Scientist: How does an antibody grip a surface where charged side chains crowd around small hydrophobic patches? Covering the patches means taking water away from charges that then need new partners. That is the problem on this carrier domain-containing protein from Paenibacillaceae.

The target sequence is MTEIRKQIGSILSEVLNTPIPPHGNPKREELPNWDSLKHMELILRLEEQFDVRFSIREVAGIQSLDDIARIIEVKS

The starting antibody Fv is VH: EVQLLESGGGLVQPGGSLRLSCAASGFTFRTVNMMWVRQAPGKGLEWVSGIYGGLGATVYADSVKGRFTISRDNSKNTLYLQMNSLRAEDTAVYYCAYRNRNTPSGSFETIWGQGTMVTVSS VL: DIQMTQSPSTLSASVGDRVTITCRASQSISSQLAWYQQKPGKAPKLLIYKASNLQSGVPSRFSGSGSGTEFTLTISSLQPDDFATYYCQQYFDDGTFGQGTKVEIK

Structure prediction before any mutation:
Amino acid sequence: MTEIRKQIGSILSEVLNTPIPPHGNPKREELPNWDSLKHMELILRLEEQFDVRFSIREVAGIQSLDDIARIIEVKS
Amino acid sequence: EVQLLESGGGLVQPGGSLRLSCAASGFTFRTVNMMWVRQAPGKGLEWVSGIYGGLGATVYADSVKGRFTISRDNSKNTLYLQMNSLRAEDTAVYYCAYRNRNTPSGSFETIWGQGTMVTVSS
Amino acid sequence: DIQMTQSPSTLSASVGDRVTITCRASQSISSQLAWYQQKPGKAPKLLIYKASNLQSGVPSRFSGSGSGTEFTLTISSLQPDDFATYYCQQYFDDGTFGQGTKVEIK
């Protein structure tokens, strides 16, 4: 699922205004600019891009690019 | 070929414990989301628990929360369900299953095991 | 838990009939709904995922529709092989099932 991860990385990079390595697993704890406002912007962008809806548990539980990819791969 | 084989079922008294195993082969186990689903004799399907691939976040049905624990051992390609404080209402065939988008066609997939019977009776 | 309510619980139909089964969710599940077919003594078989996507190898007479809270499975022309019990399952958050619909040919 490299294509999905590339798209997630691109969106995360845009939301954070920060380069995201294409093969990494960026974590929220490693990126101080990934605050609550950016998190909700990210969620909305992902919902739009992939035509999915995240549950409250999922929104709260996302802490890395891998977490996002696992949800998107099942829901999209 | 993909295979899921459940084991560990049997007869147990109320209040007892059992550990179910699901041996997996034919796919990359560590990356897929797994679940346990049960079916009481003559009844419908009931989702019991799920575990995500990767970090292994878990989720449980309200009816089993606090009594059942789902886990996986990626080195053994095995999914587990530890069932404690068993009740008569837990009597069912227990299936393991996985969801995967990672097929050659790129389509969503759910694969089921054959099931293992758990009977909770005094 | 998200509750899934299927209707009807049982239906009787003749070969060639159009059959419709509905499933309602207690909260929005977007399109995160699967349909399964189960025959006695067998594990369930996936028919439809993401509400409307036909699984590979499933006959085109099966179709699904809906989003949000209301979903339908349709068999456009019932065949003898379609005599089975059908379940919806949401995978929006947890993975709860509807109670099932038994389709009897007659």

Colleague: The structures and effects here come from a prediction model, not measurement, and real binding may differ. Numbering is sequential along each chain. Antibody residues are labelled heavy or light, and all others belong to the target. Each mutant is compared with the reference, the best design so far.

Scientist: What about heavy Tyr52→Phe with heavy Arg101→Glu? The tyrosine, in CDR-H2, grazes Glu58 and Arg70, while the arginine, in CDR-H3, lies against Glu73 and hydrogen-bonds to Ser76.

Colleague: The pair is predicted to weaken binding, and no reliable pose emerges. Placing a negative charge beside Glu73 is a plausible cause.

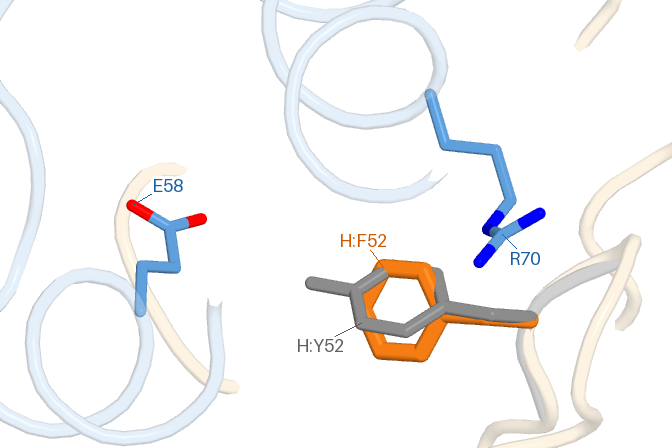
Heavy Tyr52→Phe superimposed near Glu58 and Arg70, with the old side chain gray, the new one orange and target residues blue. The close-ups each come from a single predicted structure, whose polar contacts are dashed; the text follows the consensus of the predictions, so the two can differ.

Scientist: Heavy Ala57 has no stable contact, and light Gln32, in CDR-L1, rests on Lys75 and hydrogen-bonds to its backbone. What do heavy Ala57→Ile and light Gln32→Trp do?

Colleague: Predicted affinity decreases. The placement is too uncertain to read contacts, but both side chains grow, so crowding is possible.

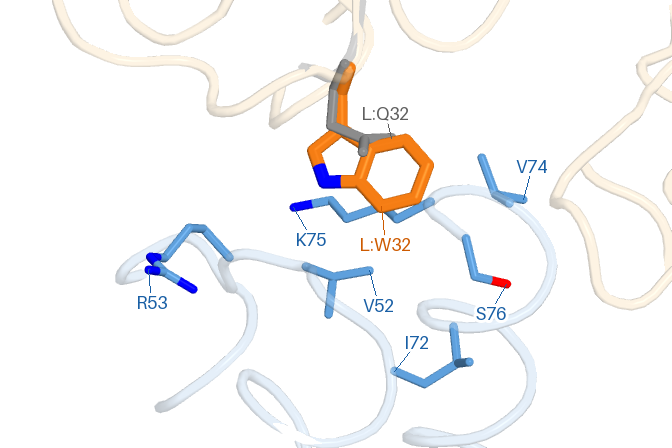
Light Gln32→Trp superimposed near Val52, Arg53, Val74 and Lys75.

Scientist: Suppose we combine heavy Arg101→Phe, light Gln32→Tyr and light Tyr91→Leu. The first two positions meet Glu73, Ser76 and Lys75, and light Tyr91, in CDR-L3, covers Val74.

Colleague: The modelled interaction gets weaker, with no dependable pose. Rings may be poor replacements for flexible polar groups here, though no substitution is isolated.

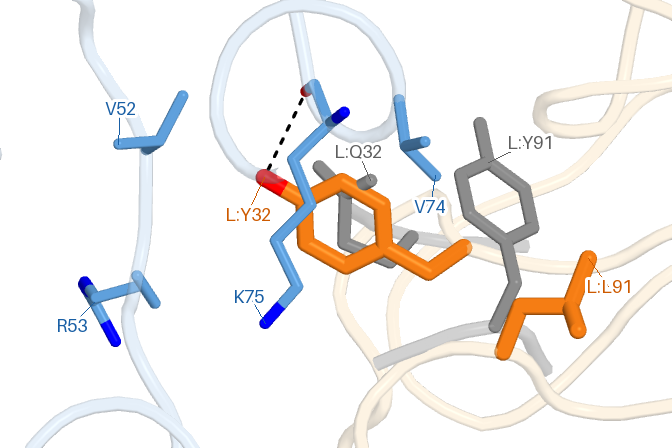
Light Gln32→Tyr and light Tyr91→Leu near Val52, Arg53, Val74 and Lys75.

Scientist: And light Lys50→Asp with light Asp93→His? The lysine, in CDR-L2, touches Ser76. The aspartate sits against Ser55 and Arg57, making a hydrogen bond and a salt bridge respectively.

Colleague: The predicted effect is negative. The complex is poorly defined, but histidine cannot supply the charge that pairs with Arg57, which may contribute.

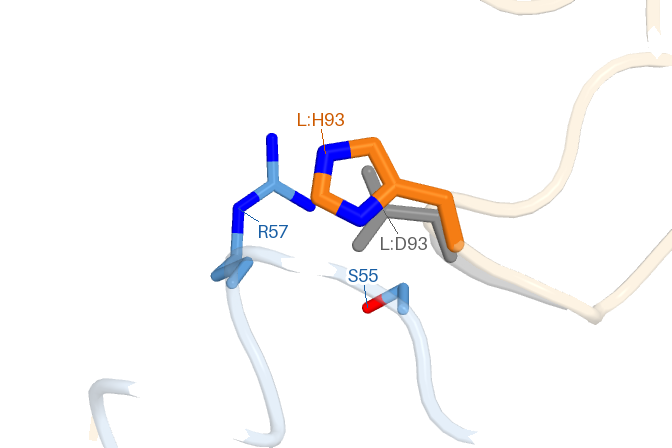
Light Asp93→His superimposed near Ser55 and Arg57.

Scientist: In CDR-H2, heavy Leu55 just brushes Asp67, and heavy Val59 leans on Arg57. How do heavy Leu55→Phe and heavy Val59→Thr fare?

Colleague: They are predicted to strengthen binding, and this mutant becomes the reference. The phenylalanine settles against Gly61 and Asp67, the threonine keeps the Arg57 contact, and heavy Ala57 joins it there. Glycine has no side chain, so it probably leaves room for a ring to lie close. Heavy Arg30 also ends up near Arg70, pairing two positive charges.

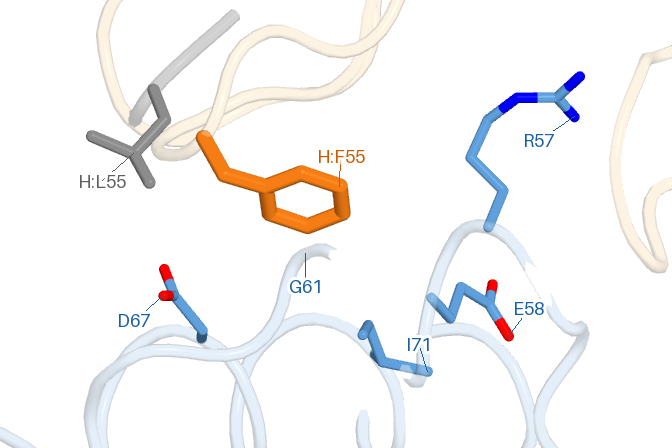
Heavy Leu55→Phe superimposed near Arg57, Glu58, Gly61, Asp67 and Ile71.

Scientist: What happens with heavy Thr31→Trp and heavy Phe108→Tyr? The threonine, in CDR-H1, has a backbone hydrogen bond with Arg70, and the phenylalanine, in CDR-H3, hardly reaches Val74.

Colleague: Predicted affinity falls. The new rings contact Arg70 and Val74, light Asp94 pairs with Arg57, and heavy Arg30 no longer sits near Arg70. However, the backbone bond goes, heavy Arg99 leaves Val74, and light Asp93 loses its bond to Ser55. Added bulk seems to displace existing contacts.

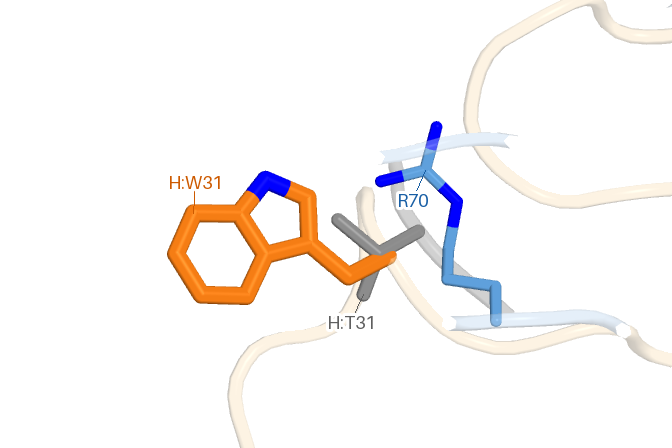
Heavy Thr31→Trp beside Arg70.

Scientist: Take heavy Arg30→Ser, heavy Phe108→His and light Gln32→Ser together. In the reference, these sit near Arg70, at the edge of Val74 and bonded to the Lys75 backbone, respectively.

Colleague: The modelled interaction gets stronger, so all three carry forward. Heavy Ser30 makes no lasting contact, heavy His108 hydrogen-bonds to the Ser76 backbone, and heavy Arg101 bonds to Ser76 too. Light Ser32 only skims Lys75, and heavy Arg99 loosens from Val74. Relieving repulsion and adding polar bonds may outweigh those losses.

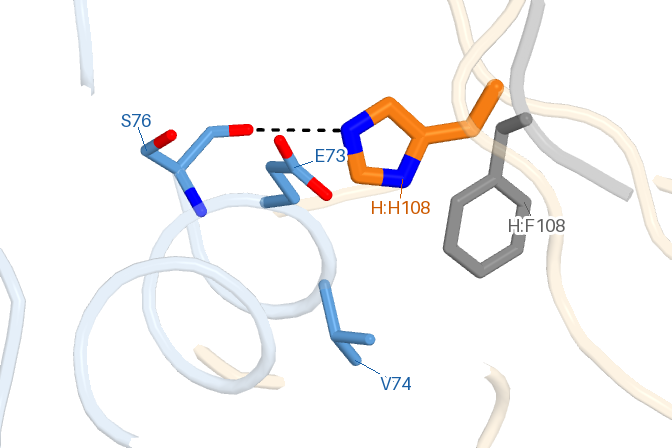
Heavy Phe108→His near Glu73, Val74 and Ser76.

Scientist: Light Ser30 rests against Arg53, while light Tyr49, in the framework, has no regular partner. What comes of light Ser30→Ala and light Tyr49→Gln?

Colleague: The predicted effect is positive, making this the new reference. Alanine keeps the Arg53 contact, and glutamine hydrogen-bonds to the Ser76 backbone. Heavy His108 switches to the Glu73 backbone, and heavy Arg101 gives up a bond to Ser76. The flexible amide may suit the target's exposed chain end, although the gain belongs to the pair.

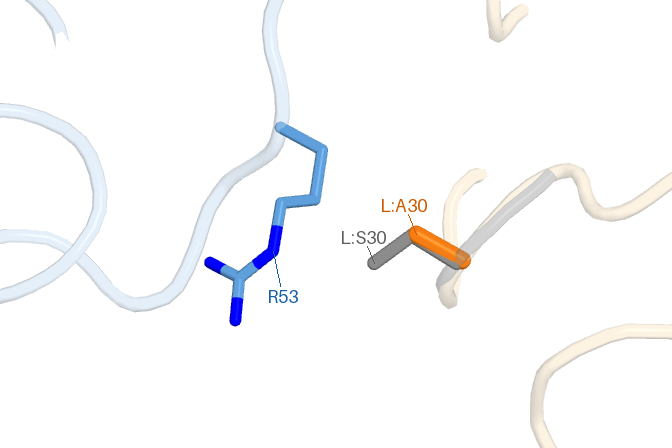
Light Ser30→Ala beside Arg53.

Scientist: What about heavy Gly53→Ser, heavy Arg99→Leu and light Tyr91→His? The heavy residues make glancing contact with Arg70 and Val74, respectively, and the tyrosine now covers Val74 and Lys75.

Colleague: Predicted affinity decreases sharply, and no credible pose remains. A smaller, more polar ring may cover Val74 less well, or the heavy substitutions may disturb their loops.

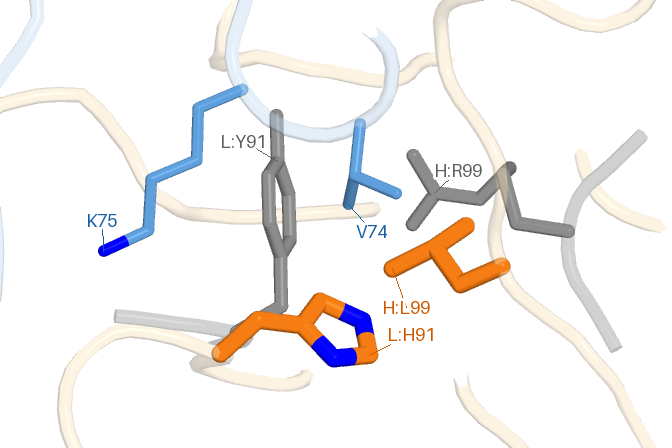
Light Tyr91→His and heavy Arg99→Leu superimposed near Val74 and Lys75.

Scientist: Heavy Tyr52 now lies against Arg57 and Glu58, hydrogen-bonding to the latter. How does heavy Tyr52→Phe do alongside light Tyr91→Glu, at the Val74 and Lys75 contact?

Colleague: The modelled interaction gets much weaker, without a trustworthy pose. Phenylalanine lacks the hydroxyl for Glu58, and glutamate would put a charge against hydrophobic Val74. Either could be costly.

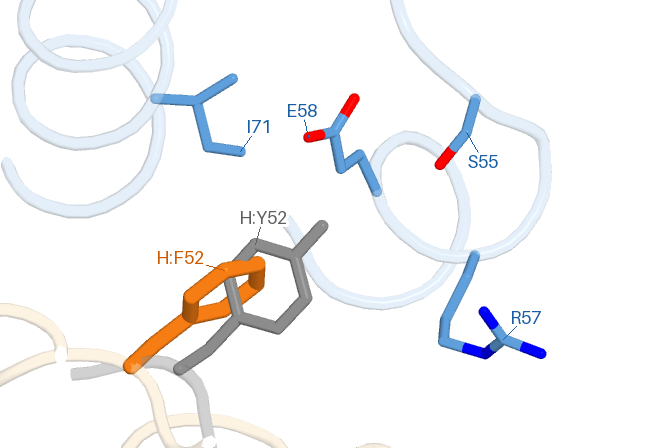
Heavy Tyr52→Phe near Ser55, Arg57, Glu58 and Ile71.

Scientist: And heavy Thr31→Asp with light Lys50→Leu? The threonine has its backbone bond with Arg70. The lysine now touches Ser76, bonds to the Phe50 and Asp51 backbones, and forms a salt bridge with Asp51.

Colleague: The predicted effect is strongly negative. The pose is unresolved, but leucine can make none of those polar side-chain bonds, and an aspartate near Arg70 apparently doesn't compensate.

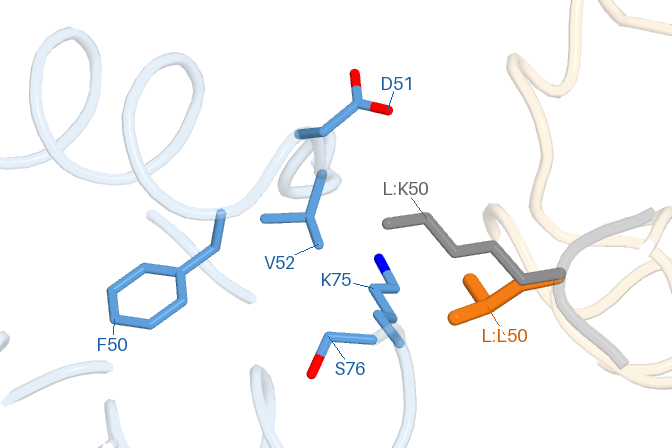
Light Lys50→Leu superimposed near Phe50, Asp51, Val52, Lys75 and Ser76.

Scientist: Consider heavy Gly54→Asn, heavy Arg101→Ser and light Asp93→Thr. The glycine skirts Asp67 and Arg70, the arginine rests on Glu73 and bonds to the Glu73 and Ser76 backbones, and the aspartate holds Ser55 and Arg57.

Colleague: This is predicted to weaken binding greatly, and the placement becomes unreliable. Serine probably lacks arginine's reach, and threonine cannot form the salt bridge.

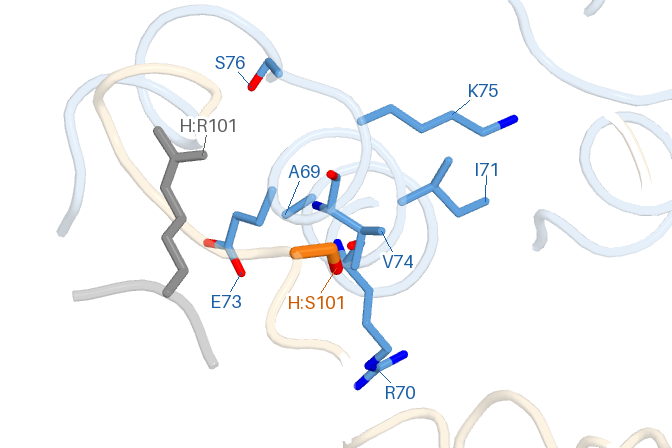
Heavy Arg101→Ser superimposed near Arg70, Glu73, Val74 and Ser76.

Scientist: Light Phe92 spreads across Arg53, Phe54 and Ser55, with a backbone hydrogen bond to Lys75. What if light Phe92→Tyr accompanies heavy Arg99→Gln, at the fringe of Val74?

Colleague: Predicted affinity drops steeply, with no clear pose. The added hydroxyl might not fit, or heavy Arg99 might support its loop. The contacts don't settle it.

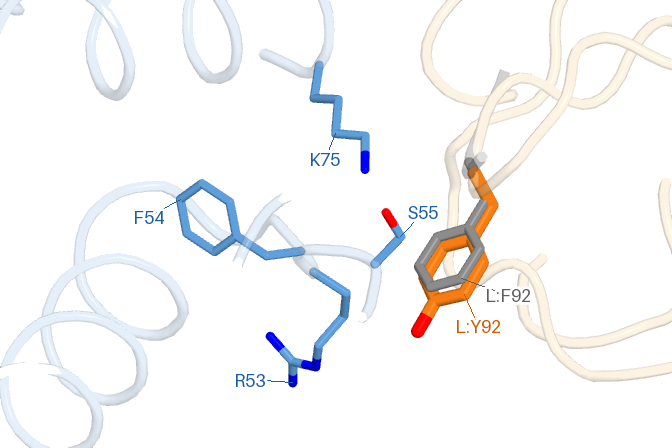
Light Phe92→Tyr superimposed near Arg53, Phe54, Ser55 and Lys75.

Scientist: How about heavy Thr31→Tyr and heavy Gly54→Tyr? The threonine bonds with Arg70 through backbone, and the glycine only just meets Asp67 and Arg70.

Colleague: The modelled interaction becomes far weaker, and the complex has no convincing arrangement. Two added rings may crowd Arg70, and replacing glycine may strain the loop.

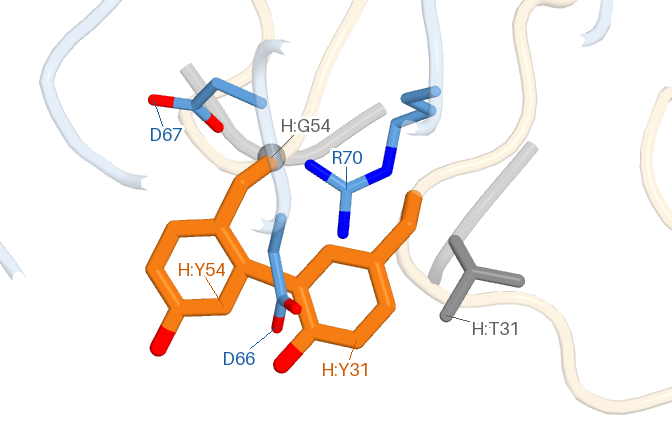
Heavy Gly54→Tyr and heavy Thr31→Tyr superimposed near Asp66, Asp67 and Arg70.

Scientist: What does heavy Tyr52→Phe do with light Ala30→Glu? The tyrosine meets Arg57 and Glu58, and the alanine touches Arg53.

Colleague: A large decrease in affinity is predicted. Phenylalanine still touches Glu58 but loses the hydrogen bond and the Arg57 contact. Glutamate lies against Arg53 without forming a salt bridge. Heavy Arg101 gains a bond to Ser76, while heavy Phe55 loses its contact with Ile71. The missing hydroxyl may loosen CDR-H2, and the new charge may go unsatisfied.

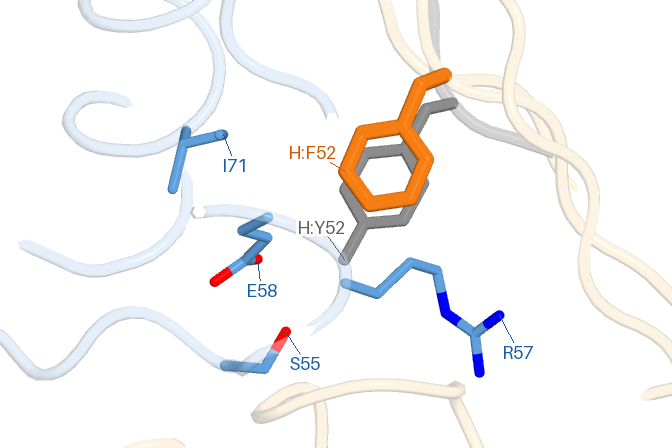
Heavy Tyr52→Phe with Ser55, Arg57, Glu58 and Ile71 around it.

Scientist: Both heavy Tyr52 and heavy Thr59 contact Arg57, and the tyrosine also bonds to Glu58. What follows from heavy Tyr52→Leu and heavy Thr59→Tyr?

Colleague: They are predicted to weaken binding severely. Leucine finds no stable contact, although the new tyrosine does meet Arg57. Heavy Ala57 leaves Arg57, heavy Thr31 loses its bond with Arg70, and heavy Arg101 loses its bond to the Ser76 backbone. Moving the ring seems to shift the heavy chain's fit.

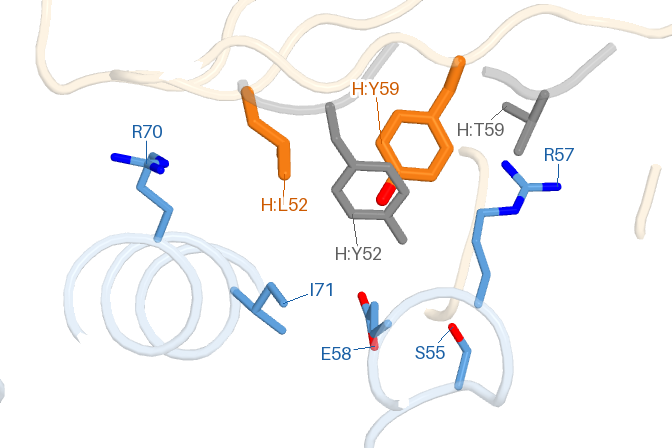
Heavy Tyr52→Leu and heavy Thr59→Tyr near Ser55, Arg57, Glu58, Arg70 and Ile71.

Scientist: And heavy Tyr52→Phe with heavy Arg101→Gly, where the old residues bond to Glu58 and to the Glu73 and Ser76 backbones?

Colleague: The predicted effect is heavily negative. Phenylalanine stays against Arg57 and Glu58 without the hydrogen bond, and glycine scarcely reaches Glu73 and Val74. Light Gln49 loses its bond to the Ser76 backbone, and light Lys50 its bond to the Phe50 backbone. These polar contacts may depend on one another.

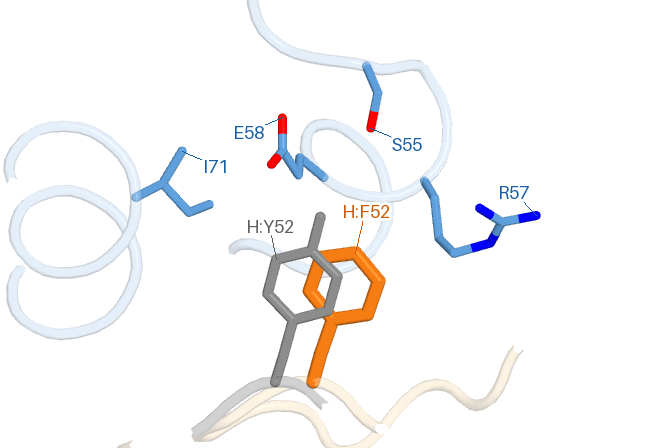
Heavy Tyr52→Phe beside Ser55, Arg57, Glu58 and Ile71.

Scientist: Which design comes out best overall?

Colleague: The one carrying heavy Arg30→Ser, heavy Leu55→Phe, heavy Val59→Thr, heavy Phe108→His, light Ser30→Ala, light Gln32→Ser and light Tyr49→Gln. It is predicted to bind far better than the starting antibody, with a confidently modelled interface.

Its sequence is VH: EVQLLESGGGLVQPGGSLRLSCAASGFTFSTVNMMWVRQAPGKGLEWVSGIYGGFGATTYADSVKGRFTISRDNSKNTLYLQMNSLRAEDTAVYYCAYRNRNTPSGSHETIWGQGTMVTVSS VL: DIQMTQSPSTLSASVGDRVTITCRASQSIASSLAWYQQKPGKAPKLLIQKASNLQSGVPSRFSGSGSGTEFTLTISSLQPDDFATYYCQQYFDDGTFGQGTKVEIK

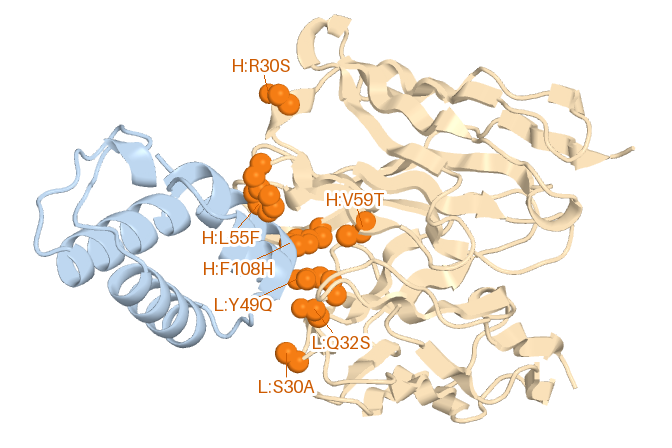
The whole final complex, with the target pale blue, the antibody pale orange and side chains that differ from the start as orange spheres.

Scientist: So what does this target want from a binder?

Colleague: Substitutions always come in groups, so individual preferences are inferences. The predictions favor aromatic rings at a few particular spots: heavy Phe55 over Gly61, Asp67 and Ile71, light Tyr91 over Val74 and Lys75, and light Phe92 across Arg53 to Ser55. Heavy Tyr52 adds a hydroxyl for Glu58, and every mutant lacking it has lower predicted affinity.

They also favor matched charges, with light Lys50 for Asp51 and light Asp93 for Arg57. Exposed backbone at Glu73 and Ser76 suits hydrogen-bond donors such as heavy Arg101, heavy His108 and light Gln49.

Elsewhere, the predictions favor small side chains, at heavy positions 30, 31 and 59 and light positions 30 and 32. They argue against bulky rings or positive charge beside Arg70, an acid against Val74, and giving up established hydrogen bonds for extra hydrophobic surface.